Side-chain changes in a minibinder against an Acinetobacter helix-turn-helix protein

The target was a DNA binding HTH domain-containing protein from Acinetobacter, possibly one domain of it: MVEKNLLTISKKELEHIVEISKGDAFRAAVEQLEVHLLQIAIVKCRGNQTLTAETLGLNRGTLRKKLKHHGMMH

The starting design was a minibinder of 83 residues: MSKRDKEALKINIKYYNKVVKMVDKGASPEEIKEELKEFAKDMDGFSEKEVLELKRIVQGMPGEYSSLSSVMINVMLEFRKQQ

The two are predicted to dock like this:
């Protein structure tokens, strides 16, 4: 899996998230995935939020809320 | 802006332009990550407080620059935590 370009999901890492999240595992896992997807898409799209939203399959308003939540815009 | 803030911003602009050119040429995510490690090295002289001030400054700027620069700074801060 080291040579793949795509995100791979380790069961060990998911087990760890379930163990440490104190009943909040779903939100914790989703937030980690969101951070990575947003960072990759923003870079690929050169910071263009409209194109980033299209690339991720999100409407622009949803994208902007996620960017603010993750400290990627004001 | 302070003189330190202007120095940090100049470095950020340098790497912003480099990353945009790299994306335009089809650079891989690995190649871009390596360039962001160079950004982190050029920012070694700036404290976490100074880097966070840079982030606040870039987030007040026009859309595409703000978004990409914010991500670049976030990635650089991640590299610092791994050291």

The site comprised a target helix bearing Q39, I40, I42, V43 and K44, the loop R46 to N48, nearby Q49 and L67, and the tail G71 to H74. The binder laid its fourth helix across this surface, with further contacts from its other helices, including a salt bridge from binder D24 to target R46. All structures and outcomes here were computed rather than measured.

The first trial made the change E64A in the binder's fourth helix, where the glutamate had rested against target G47 and N48 and hydrogen-bonded to N48. The predicted effect on binding was unfavorable. No reliable pose emerged, but alanine may have been too small and nonpolar for this loop.

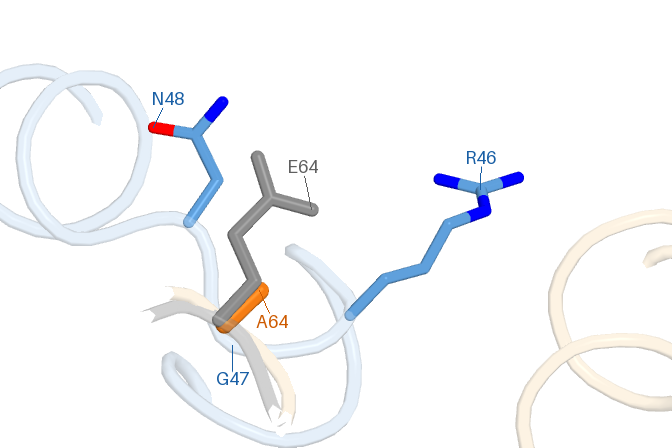
E64A near target R46, G47 and N48, with the old side chain gray, the new one orange and target residues blue. Here and below, any dashes link polar atoms that lie close in one sampled model; the text goes by what most predictions agree on, which may be fewer bonds.

The next trial, E64Y, put an aromatic ring in place of the same loop-facing glutamate. It was expected to lower affinity sharply. Its contacts were uncertain, though the two trials together suggested that bulk could not stand in for an acidic group here.

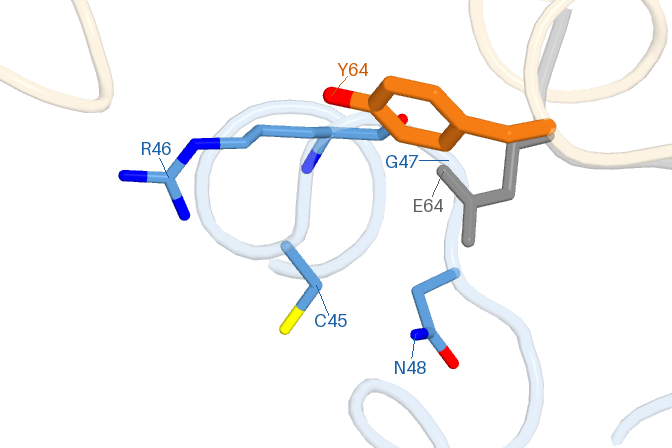
E64Y, overlaid on the earlier pose, beside target C45 to N48.

V71Y replaced a fourth-helix valine nestled among target Q39, I42 and M72. The resulting binder was predicted to grip far less firmly than the working design. It could not be placed with confidence, and tyrosine may simply have overfilled the space.

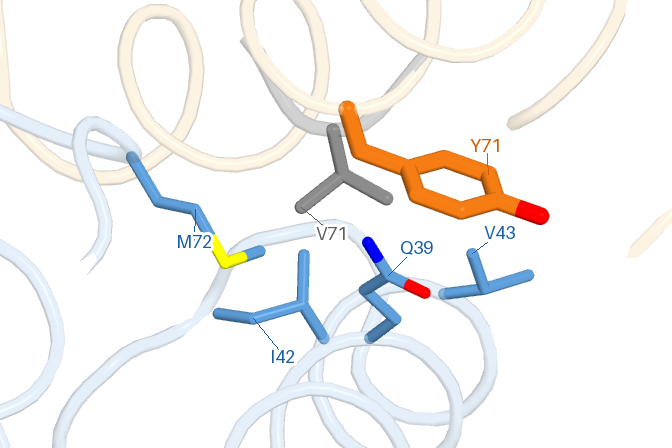
V71Y among target Q39, I42, V43 and M72.

On the same helix, L68E changed a leucine that lay against target V43 and R46. Modelled binding weakened greatly, with no dependable pose. A nearby arginine might seem to invite an acid, but the leucine's nonpolar contact probably mattered more.

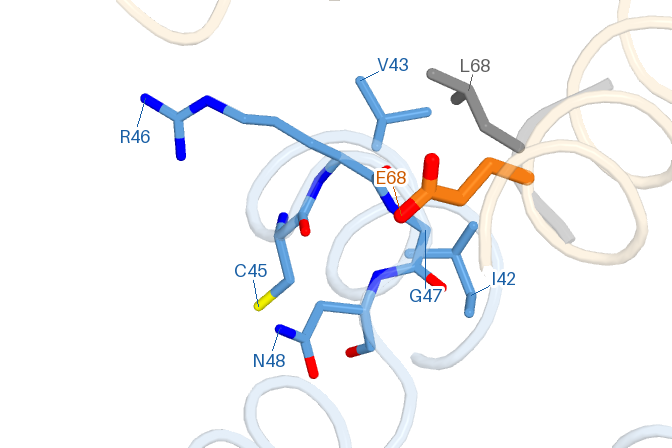
L68E, overlaid on the earlier pose, near target V43, R46 and G47.

S67A and L68F were tried together. Binder S67 had touched target G47 and hydrogen-bonded to Q49, while L68 covered target V43 and R46. The computed effect was strongly unfavorable. The ring may have crowded the site, but the geometry was unresolved and neither change could be blamed alone.

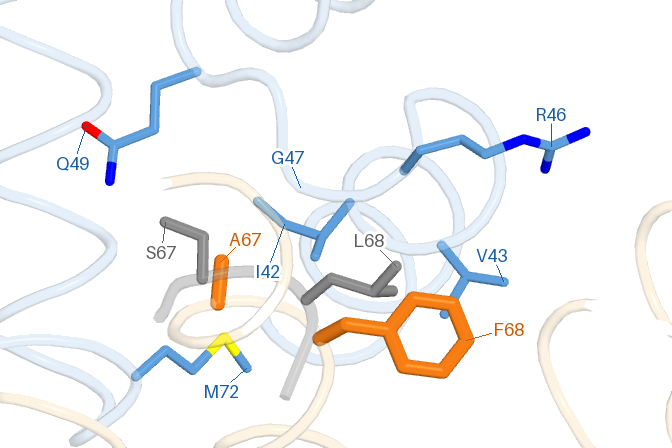
S67A and L68F with target V43, R46, G47 and Q49.

In the binder's third helix, Q59K replaced a glutamine that hydrogen-bonded to the backbone of target G71 and leaned on M73. The change was expected to lower affinity. No trustworthy pose was available, though a charged, flexible lysine plausibly suited the tail less well than a neutral amide.

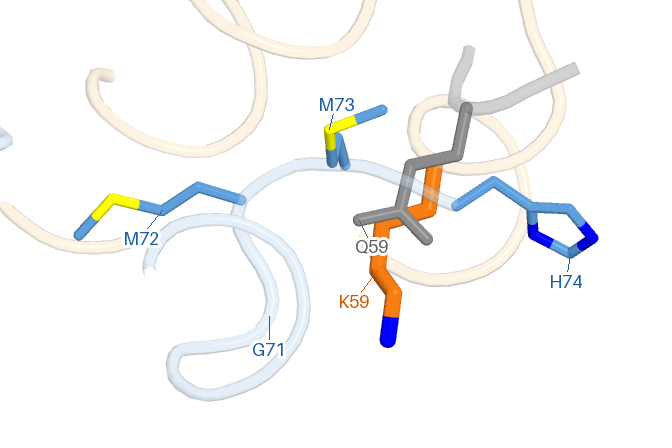
Q59K beside target G71 to H74.

E78I changed a fourth-helix glutamate that only grazed target Q39. It yielded a binder predicted to hold the target much less firmly. The variant had no clear placement, and so slight an original contact did not explain the loss.

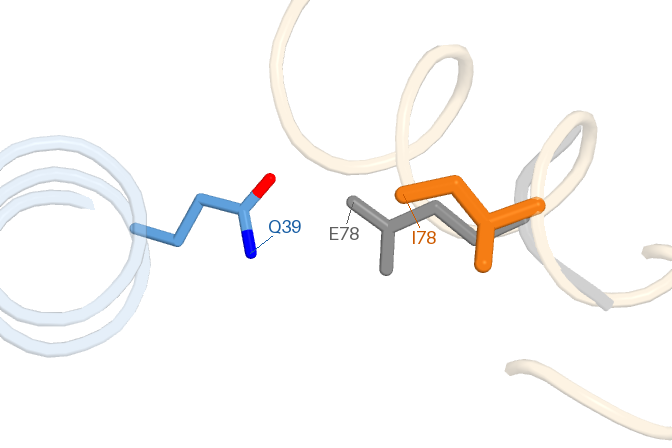
E78I, overlaid on the earlier pose, near target Q39.

G63K added a long side chain in the binder loop before the fourth helix, where glycine had just brushed target G47. Predicted binding fell steeply, and the pose was uncertain. Contacts offered little explanation; perhaps the turn needed glycine's backbone freedom, or target arginines repelled the lysine.

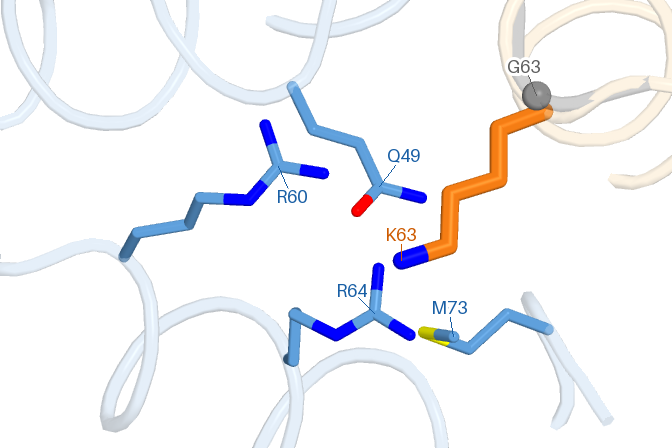
G63K, overlaid on the earlier pose, with target Q49, R60, R64 and M73.

S70L replaced a fourth-helix serine that sat against target M72. The predicted effect was about neutral, and the change was not kept. Leucine only skimmed target M72 and M73. Binder K55 and Q59 lost their hydrogen bonds to the backbone of target G71, and binder V71 lost contact with M72. The contacts did not show why these losses cost so little.

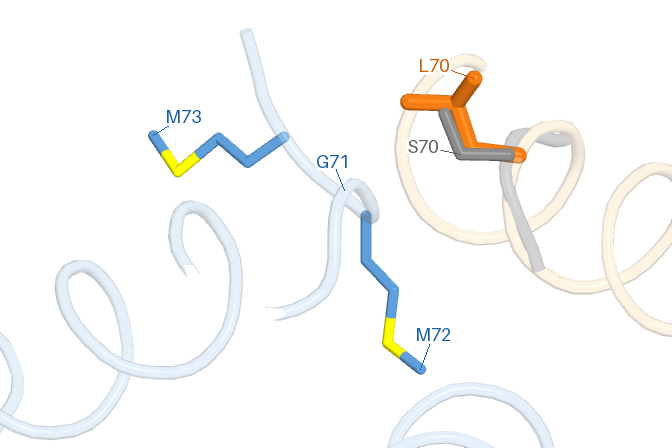
S70L beside target G71, M72 and M73.

In the binder's first helix, V23K changed a valine that met target V43, K44 and R46. It was expected to reduce affinity greatly. No pose could be trusted, but a longer, positively charged side chain was probably a poor match for this basic patch.

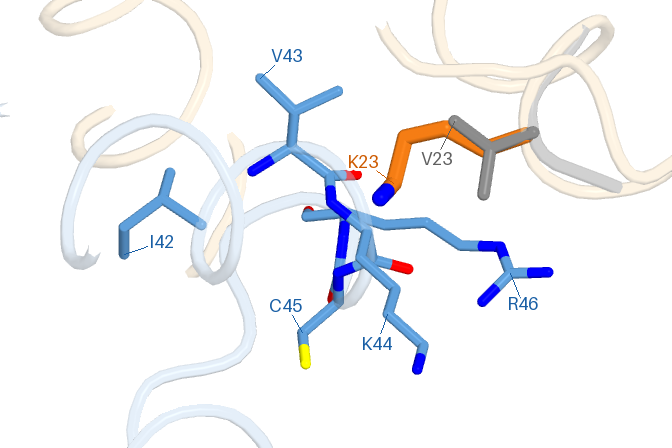
V23K, overlaid on the earlier pose, facing target V43, K44 and R46.

L68D returned to the binder leucine covering target V43 and R46. This variant was predicted to grip far more loosely than the working design and had no settled pose. As with glutamate, the likely cost was trading a well-fitted hydrocarbon for a charge that prefers water.

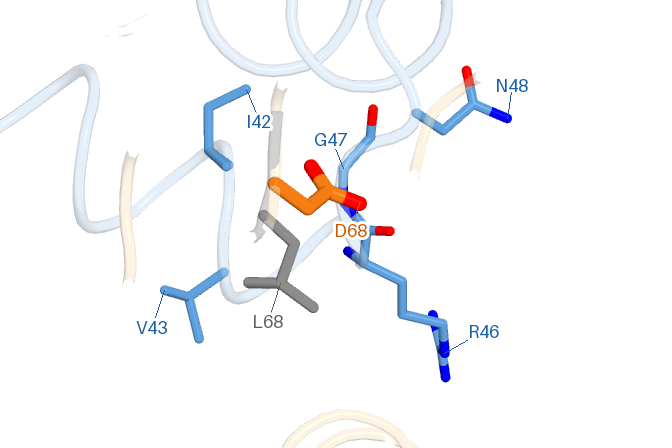
L68D, overlaid on the earlier pose, near target I42, V43 and R46.

V23Y put a ring where the binder's valine had touched target V43, K44 and R46. Computed binding weakened severely, leaving the new contacts unknown. Since tyrosine is neutral, excess size was an explanation that could cover both it and lysine.

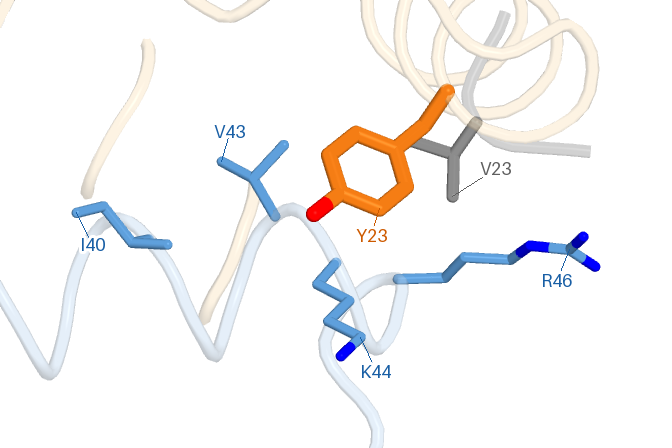
V23Y with target I40, V43, K44 and R46.

V71F revisited the binder valine among target Q39, I42 and M72. Its predicted effect was heavily unfavorable, again without a reliable pose. Phenylalanine lacks tyrosine's hydroxyl, so the ring itself was probably the trouble in both trials.

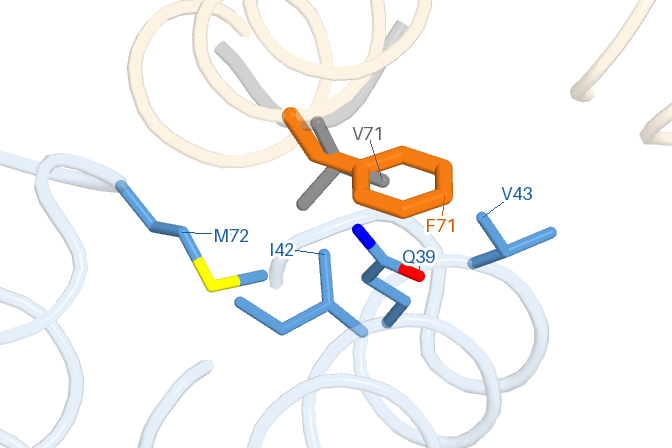
V71F among target Q39, I42, V43 and M72.

S67L replaced the binder serine that touched target G47 and hydrogen-bonded to Q49. It was expected to raise affinity, and the variant became the working design. Leucine kept the G47 contact and reached the target's I42, L67 and M72, while binder D24 settled against target R46. The Q49 bond disappeared, as did binder S70's contact with target M72 and binder N74's hydrogen bond to the target G71 backbone. Filling a hydrophobic hollow apparently outweighed these losses.

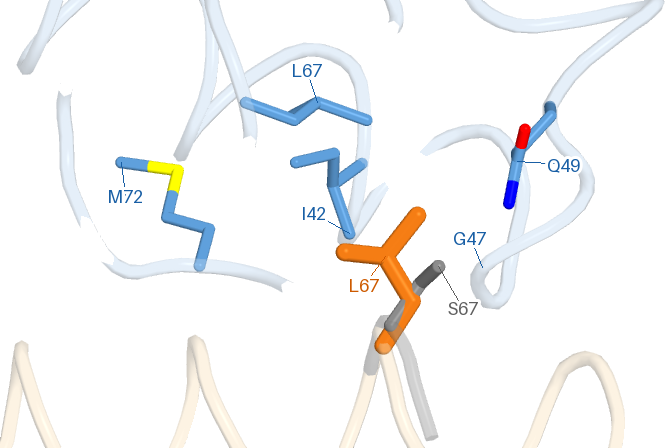
Binder S67L with target I42, G47, Q49, L67 and M72.

I32V and E64D were then made together. Binder I32, in the second helix, had touched target V43, and E64 still met target G47 and N48. The pair yielded a binder predicted to grip more firmly than the working design, and both changes were carried forward. The shorter side chains touched the same partners, although the hydrogen bond to N48 and binder D24's added packing against R46 were lost. Neither change could be credited alone, but that hydrogen bond appeared dispensable.

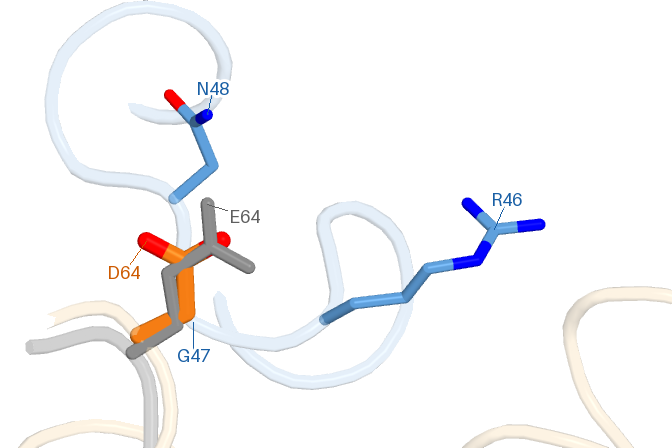
E64D beside target R46, G47 and N48.

V23L and L68Y enlarged binder residues that both contacted target V43 and R46, with V23 also reaching K44. Modelled binding weakened greatly, and the pair was dropped. No dependable pose separated their effects, though crowding would agree with the earlier trials of larger residues at these positions.

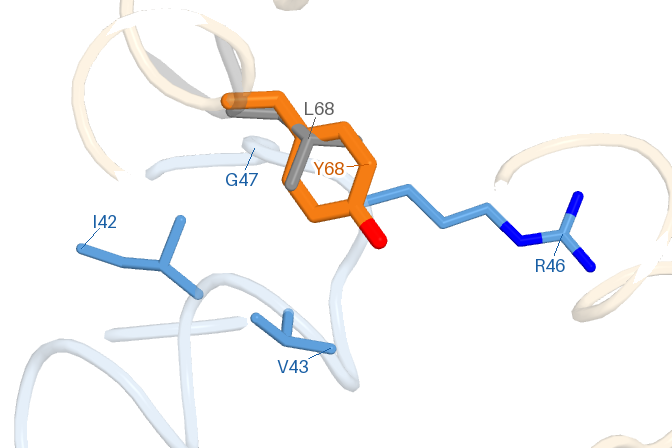
L68Y near target I42, V43, R46 and G47.

P29Y changed a proline in the binder's second helix that had scarcely reached target I40. The predicted effect on binding was favorable, and the change was kept. Tyrosine lay across target Q39, I40 and V43 and hydrogen-bonded to Q39. Binder Q59 also gained a hydrogen bond to the backbone of target M72 and, through its own backbone, one to H74. The ring probably helped by covering helix surface that proline had left open.

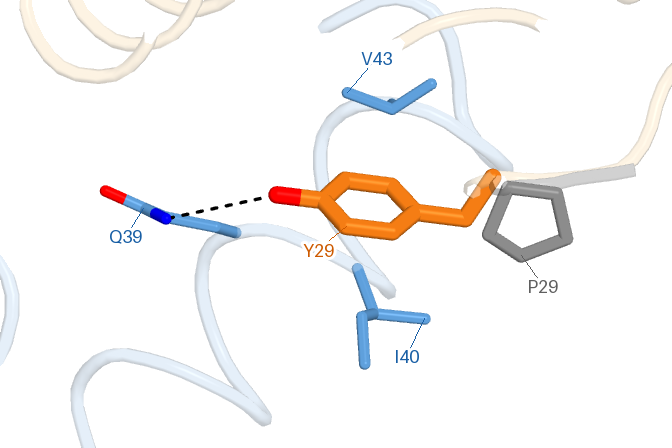
P29Y with target Q39, I40 and V43.

The best design carried P29Y, I32V, E64D and S67L, had a confidently modelled interface, and was predicted to bind far better than the start: MSKRDKEALKINIKYYNKVVKMVDKGASYEEVKEELKEFAKDMDGFSEKEVLELKRIVQGMPGDYSLLSSVMINVMLEFRKQQ

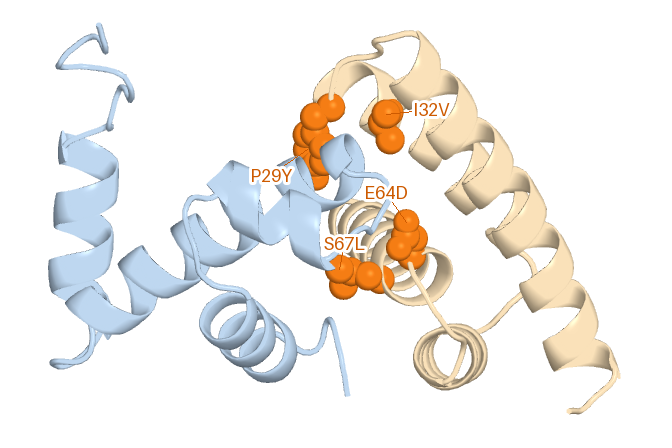
The final complex, with the target pale blue, the binder pale orange and side chains that differ from the start as orange spheres.

Against this target, the predictions favored close nonpolar cover of the surface around I42 and V43. On the binder, that meant compact valines at 23 and 71, leucine at 68, and larger residues where there seemed to be room: leucine at 67, reaching toward target L67 and M72, and tyrosine at 29, along target Q39 and I40. Valine at 32 and aspartate at 64 were favored as a pair. Around this core, the best design kept binder D24 paired with target R46, and binder K55, Q59 and S70 hydrogen-bonded to the backbone of the target's tail.

The predictions disfavored aromatic rings at binder positions 23, 64 and 71, and at 68 too, although those were tried only alongside other changes. They also argued against acids at 68, alanine at 64, lysine at 23, 59 or 63, and isoleucine at 78. Binder G63 and E78 were best retained, despite how little of the target they touched.